Fitting a minibinder to a helical face of a Clostridium TetR-type protein

A cysteine sat in the middle of this binding site, its small side chain surrounded by bulky phenylalanines, with lysines around the edges. The site belonged to an HTH TetR-type domain-containing protein from Clostridium, and the sequence used may be just one domain of it.

Target: MSVEFKEAAITLFSKKGYSGTSVRDITRSLGITPAALYAHFGSKEELFLKVFTEGWDEILKEVKDIIISSEGKSYKDILHDIYRHYVTAYIKDKQRTIFLLRSVMFPPDELREKVLNIFQKSSSEFNVHIKEIFRGCIEGGIIKDFPIQEHEDIFYKFVDCFLFQITVTNKIITMDEIEKHWMFYWTLIENKH

Starting minibinder: SRFFDLIRIASRISKQDPDIIEYVADKIIEYVKKNPDDNDPDVILLKIAAQTLYNIAEFKRKQ

All structures and outcomes here were computed rather than measured, with each effect judged by comparing predicted interfaces.

The binder had 63 residues, so every residue numbered above 100 below is the target's. The binder's third helix ran across the site, from Pro41 near the target's Phe146, over the central Cys161, to Phe59 beside Lys171. Its first helix rested on the target's Phe164. Each design was made from, and compared with, the best design so far.

The first design combined p.Lys47Met, p.Ile56Ser and p.Phe59Glu, and computed binding went down sharply. Met47 still lay against Leu188, and Glu59 formed a salt bridge with Lys171. But where Ile56 had packed against Phe164, Gln165 and Val168, the small, polar serine only grazed Gln165 and Thr169. Asn55 also lost its hydrogen bond to Gln165. The lost hydrophobic packing seemed the likeliest cause.

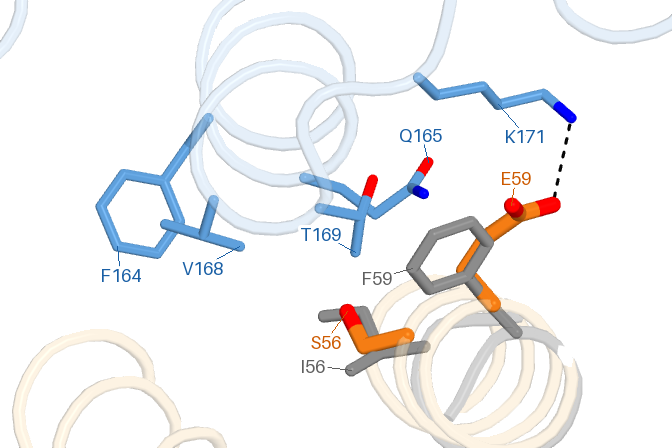
The changes p.Phe59Glu and p.Ile56Ser near the target's Phe164, Val168 and Lys171, with old side chains in gray, new ones in orange and target residues in blue. In every panel, a dashed line is a polar contact in that particular model; the text goes by what most predictions agree on, which may be fewer bonds.

Next came p.Gln51His, p.Phe59Glu and p.Lys60Tyr, which together outperformed the start in silico. His51 kept the glutamine's contact with Phe184, and Glu59 again paired its negative charge with Lys171. Lys60 had made no lasting contact, whereas the tyrosine ring settled against Thr169. Charge pairing and added packing may both have contributed. All three changes were carried forward.

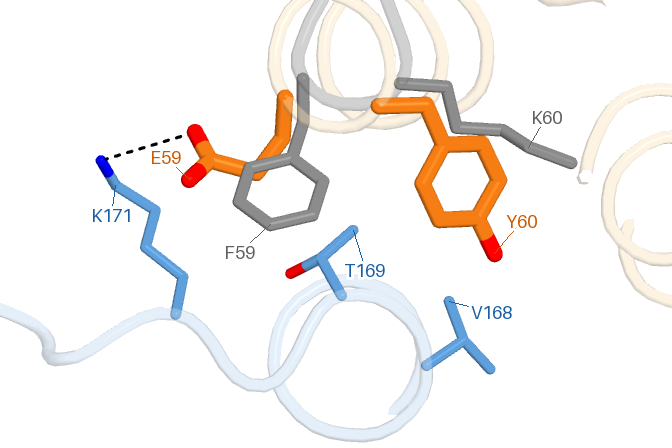
The changes p.Phe59Glu and p.Lys60Tyr beside the target's Val168, Thr169 and Lys171.

With p.His51Lys, p.Tyr60Arg and p.Lys62Glu, the design was expected to be a weaker binder. Lys51 still touched Phe184, and Glu62 removed a like-charge approach to Lys171 without finding a steady partner. Arg60 traded the tyrosine's packing on Thr169 for a hydrogen bond to the Val168 backbone, perhaps a poor exchange.

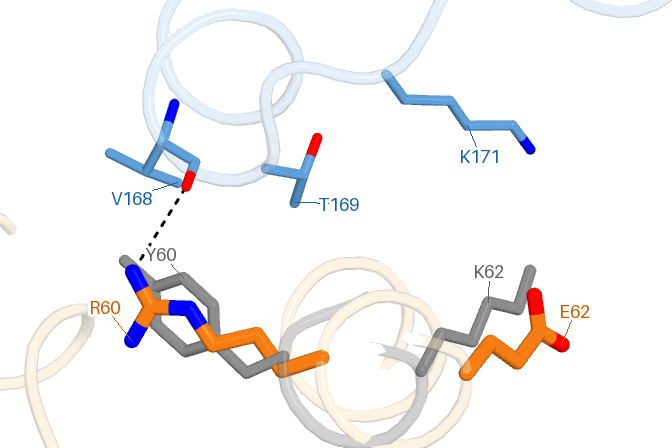
The changes p.Tyr60Arg and p.Lys62Glu near the target's Val168, Thr169 and Lys171.

The pair p.Asn55Gln and p.Glu59Arg was expected to hurt. The longer Gln55 reached His181 but lost the hydrogen bond to Gln165. Arg59 still packed against Thr169 and Lys171, but put a positive charge where the salt bridge had been, and Gln63 lost its hydrogen bond to the Thr169 backbone.

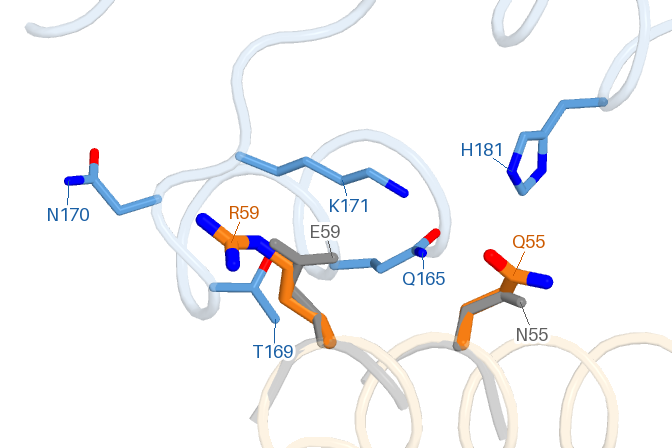
The changes p.Glu59Arg and p.Asn55Gln with the target's Gln165, Thr169, Lys171 and His181.

In the first helix, p.Ile7Val and p.Ser11Met were tried together, and computed binding went up. Both positions touched Phe164 before and after. Methionine offers an aromatic ring more nonpolar surface than serine does, and valine may have eased the fit, though neither was tested alone. Although Phe4 lost its packing on Lys157 and Cys161, this became the best design so far.

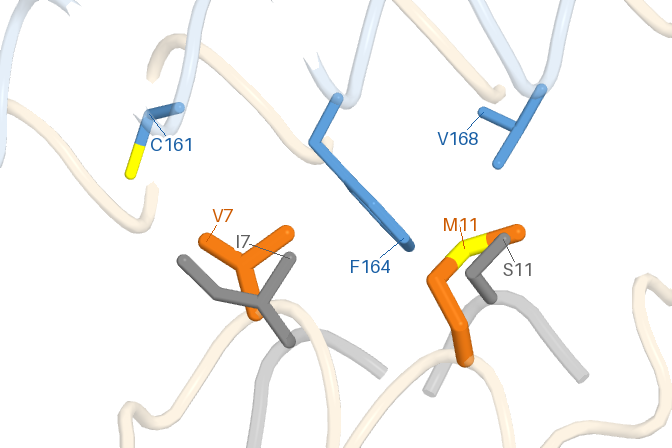
The changes p.Ser11Met and p.Ile7Val by the target's Cys161, Phe164 and Val168.

In the loop before the third helix, p.Asp38Ser and p.Asn39Asp left computed binding about level and were not kept. Ser38 preserved the hydrogen bond to Lys144, which used the binder's backbone. Asp39 turned a glancing contact into a salt bridge with that lysine, but such pairs may gain little when they compete with water.

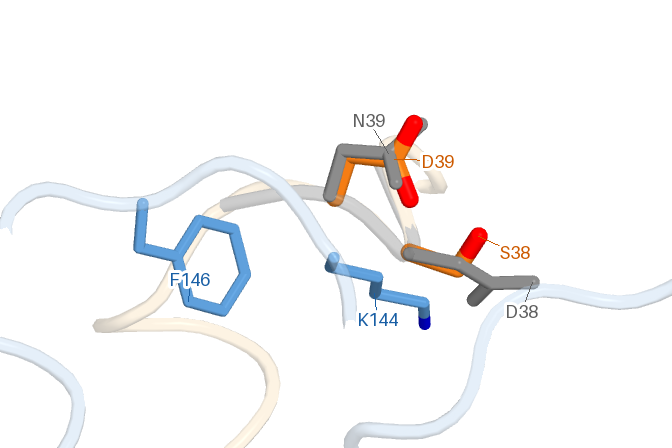
The changes p.Asn39Asp and p.Asp38Ser next to the target's Lys144 and Phe146.

Repeating p.Asp38Ser and p.Asn39Asp alongside p.Leu45Asp gave a design that underperformed in silico. Since the loop pair had been neutral, this pointed to position 45. Leucine had packed against Ile154 and Lys157; aspartate formed a salt bridge with the lysine but left the isoleucine, apparently giving up more than it gained. The backbone hydrogen bond from position 38 also disappeared.

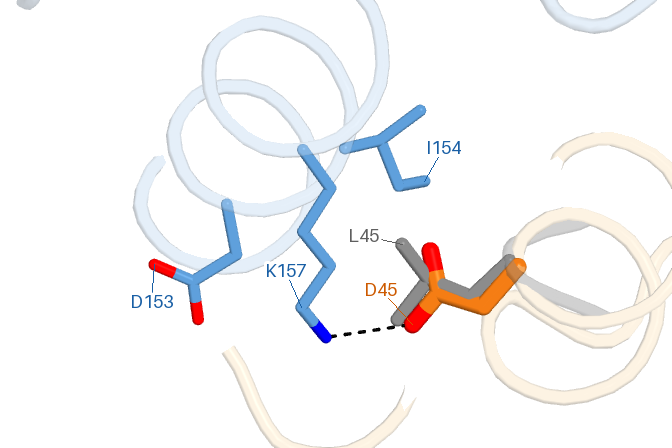
The change p.Leu45Asp near the target's Asp153, Ile154 and Lys157.

The combination of p.Asp38Ser and p.Lys47Leu was expected neither to help nor to hurt, and was set aside. The backbone bond to Lys144 held, and leucine lay against Leu188 as lysine had. Lysine's hydrocarbon stem may already have supplied all that this contact needed.

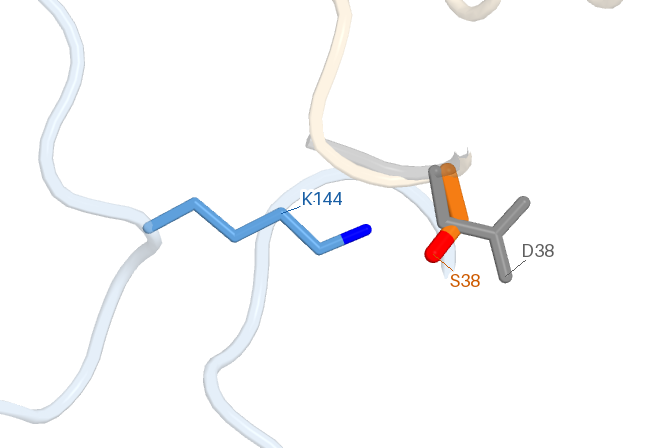
The change p.Asp38Ser beside the target's Lys144.

Computed binding went down with p.Arg8Tyr and p.Leu45Asp. In the best design so far, Arg8 packed against Met105 and Phe164 and formed a salt bridge with Asp160; tyrosine merely brushed Phe164. Asp45 again paired with Lys157 at the expense of the leucine's packing, consistent with a need for nonpolar surface there.

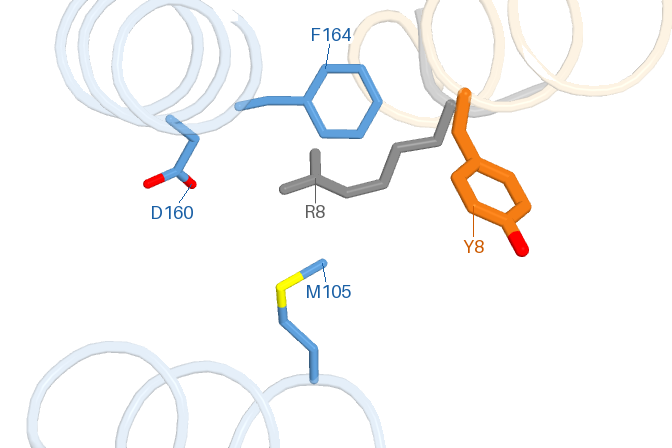
The change p.Arg8Tyr near the target's Met105, Asp160 and Phe164.

A design with p.Asp38Asn and p.Ile56Leu was expected to be a much weaker binder. Asn38 kept the backbone bond to Lys144. Leu56, however, retained only Gln165, losing Phe164, Val168 and Thr169, and Tyr60 came away from Val168. Leucine is the same size as isoleucine but branches farther from the backbone, so shape probably mattered as well as hydrophobicity.

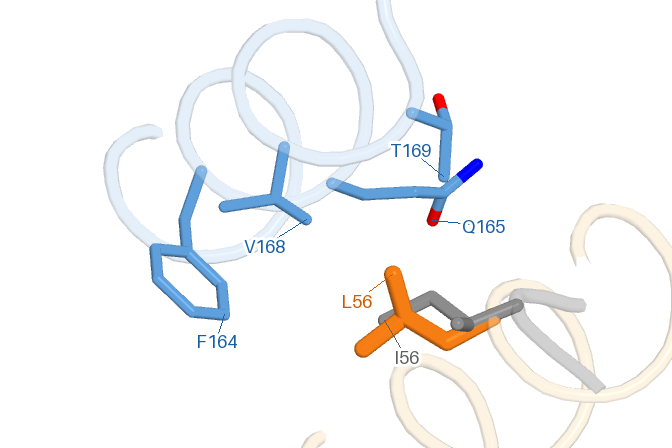
The change p.Ile56Leu with the target's Phe164, Gln165, Val168 and Thr169.

Together, p.Phe3Asn, p.Met11His and p.Glu59Tyr performed about as well in silico as the best design so far, which stayed in place. Asn3 gave up only a faint contact with Lys157, and His11 touched Val168 as well as Phe164. Tyr59 replaced the salt bridge with a hydrogen bond to the Thr169 backbone, while Ile56 and Tyr60 lost some packing. The salt bridge therefore looked replaceable, at least in this combination.

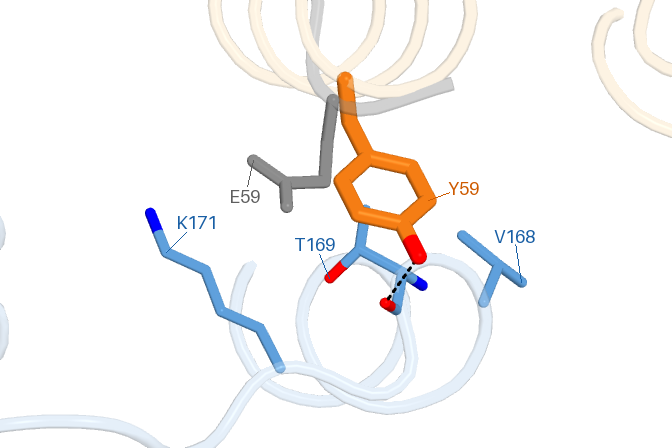
The change p.Glu59Tyr beside the target's Val168, Thr169 and Lys171.

The changes p.Arg2Ala, p.Ile44Phe and p.Ile56Val were expected to hurt badly. Position 2 had no steady contact either way. Phe44 kept the isoleucine's partners, Phe146, Ile154 and Leu188, and reached Lys144 and Ile189, but Asp38 lost its backbone bond, possibly through crowding. The shorter Val56 no longer reached Phe164. Either replacement of isoleucine could have been responsible.

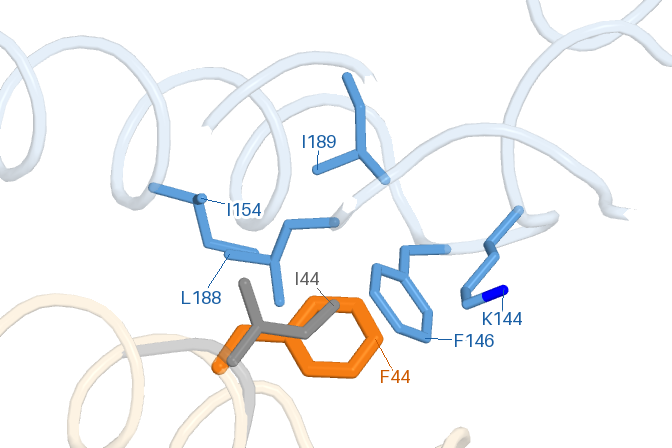
The change p.Ile44Phe among the target's Lys144, Phe146, Ile154, Leu188 and Ile189.

Pairing p.Arg8Trp with p.Thr52Ser made a design that underperformed in silico. Tryptophan held none of the arginine's contacts. Thr52 had packed on Cys161, but serine, lacking its methyl group, only skimmed Cys161 and Gln165. Ile56 also slipped off Phe164, suggesting a looser fit in the middle of the site.

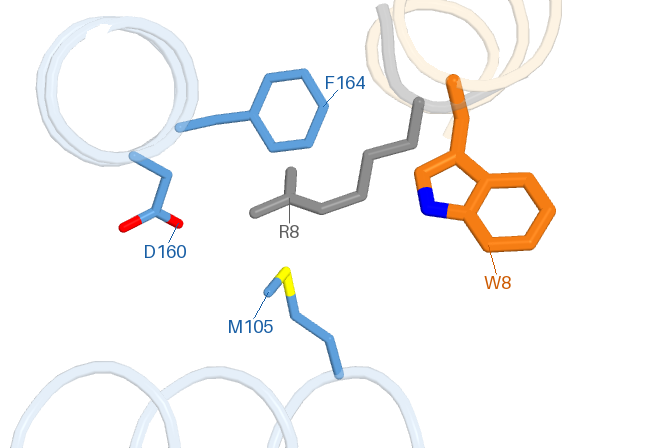
The change p.Arg8Trp near the target's Met105, Asp160 and Phe164.

After p.Phe3Tyr, p.Arg8Met and p.Ile48Met, computed binding went down steeply. Tyr3 had no steady partner, and Met8 kept Phe164 but lost Met105 and Asp160. Ile48 had nestled among Phe158, Cys161, Phe184 and Leu188; methionine left the cysteine and touched Lys157 instead. A flexible chain may have filled that hollow less well than a branched one.

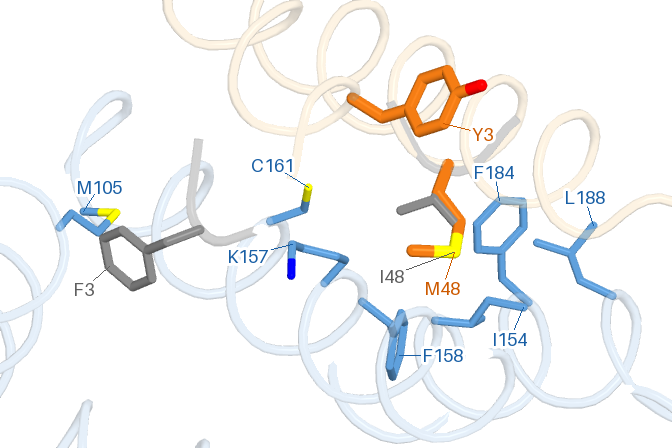
The changes p.Ile48Met and p.Phe3Tyr with the target's Lys157, Phe158, Cys161, Phe184 and Leu188.

Combining p.Phe3Asn and p.Arg8Tyr had little effect on computed binding, and neither was kept. Asn3 lightly touched Lys157 and Cys161, while Tyr8 made no lasting contact. Arg8 thus seemed dispensable despite its salt bridge, shifting suspicion for the earlier losses toward Asp45, Ser52 and Met48.

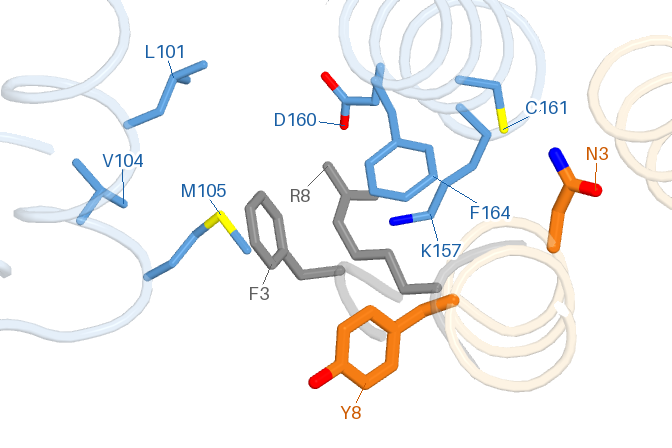
The changes p.Arg8Tyr and p.Phe3Asn near the target's Met105, Lys157, Asp160, Cys161 and Phe164.

With p.Arg2Lys and p.Pro41Met, the design was expected to bind about as well as before, and was not adopted. Position 2 remained without a partner. Met41 kept the proline's contact with Glu150 and exchanged Phe146 for Ile154, plausibly an even trade of nonpolar surfaces.

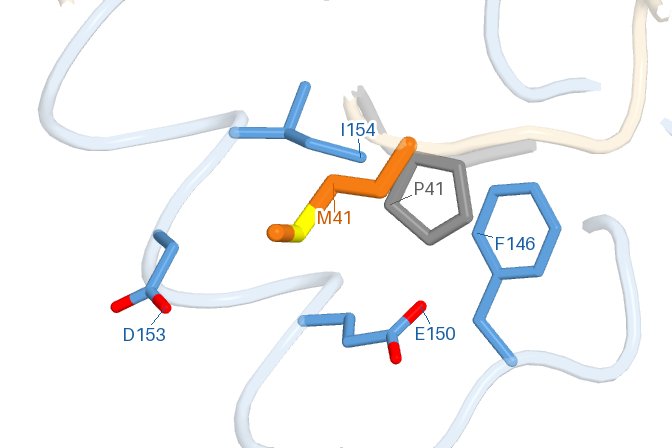
The change p.Pro41Met by the target's Phe146, Glu150 and Ile154.

A design carrying p.Phe3Met, p.Asp5Ser and p.Asp38Tyr was expected to be a weaker binder. Met3 lost a marginal contact with Lys157, Ser5 removed a negative charge near Asp160, and Tyr38 kept the backbone bond to Lys144. These contacts did not explain the decline.

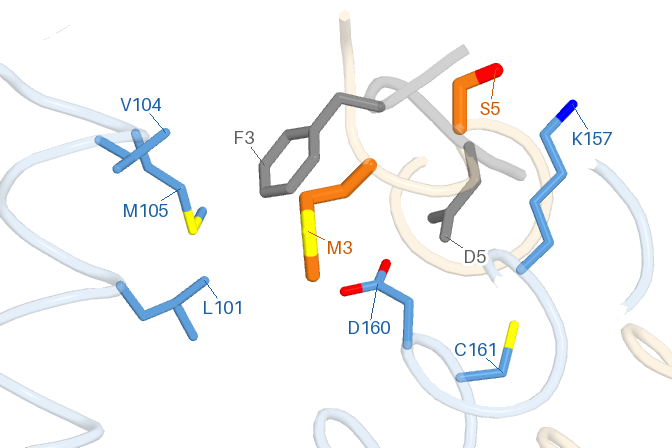
The changes p.Phe3Met and p.Asp5Ser near the target's Met105, Lys157 and Asp160.

The changes p.Lys47Arg and p.Asn55Gln left computed binding essentially unchanged and were not kept. Arginine lay against Leu188 as lysine had, and Gln55 packed on Gln165 without the hydrogen bond. That made Arg59 the likelier cause of the earlier loss involving Gln55, probably because its charge matched Lys171.

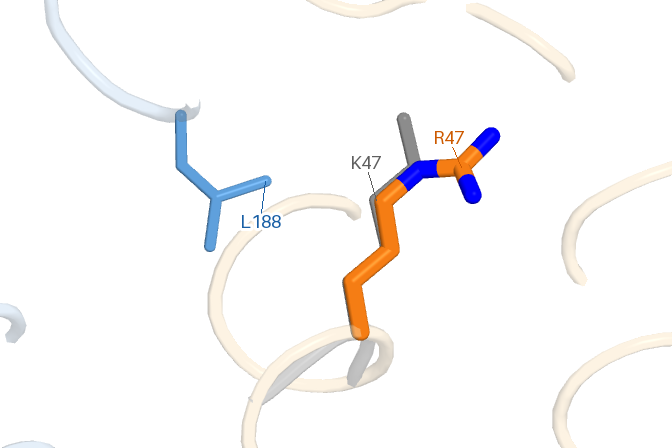
The change p.Lys47Arg against the target's Leu188.

The best design overall carried p.Ile7Val, p.Ser11Met, p.Gln51His, p.Phe59Glu and p.Lys60Tyr. It outperformed the start in silico, and its interface was predicted with confidence.

Final minibinder: SRFFDLVRIAMRISKQDPDIIEYVADKIIEYVKKNPDDNDPDVILLKIAAHTLYNIAEEYRKQ

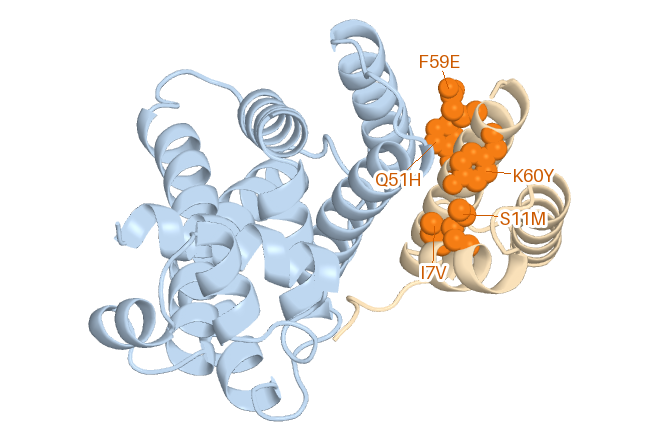
The whole final complex, with the target in pale blue, the binder in pale orange and side chains that differ from the start as orange spheres.

For this target, the predictions favored a closely fitting, largely nonpolar stripe along the binder's third helix: Ile44 against Phe146, Ile154 and Leu188, Leu45 against Ile154 and Lys157, Ile48 among Phe158, Cys161 and Phe184, Thr52 on Cys161, and Ile56 against Phe164 and Val168. Every design that replaced Ile56 lost its Phe164 contact and fell far behind in computed binding, although each carried other changes too.

Around that stripe, the favored combinations placed Val7 and Met11 on Phe164, His51 on Phe184, glutamate at 59 by Lys171, and Tyr60 over Val168 and Thr169. Tyrosine also served at 59, and positions 3, 8, 41, 47 and 55 tolerated some substitution. The predictions argued against aspartate at 45, arginine at 59, and reshaping the stripe's branched side chains, and they gave no reward for a new salt bridge that came at the cost of hydrophobic packing.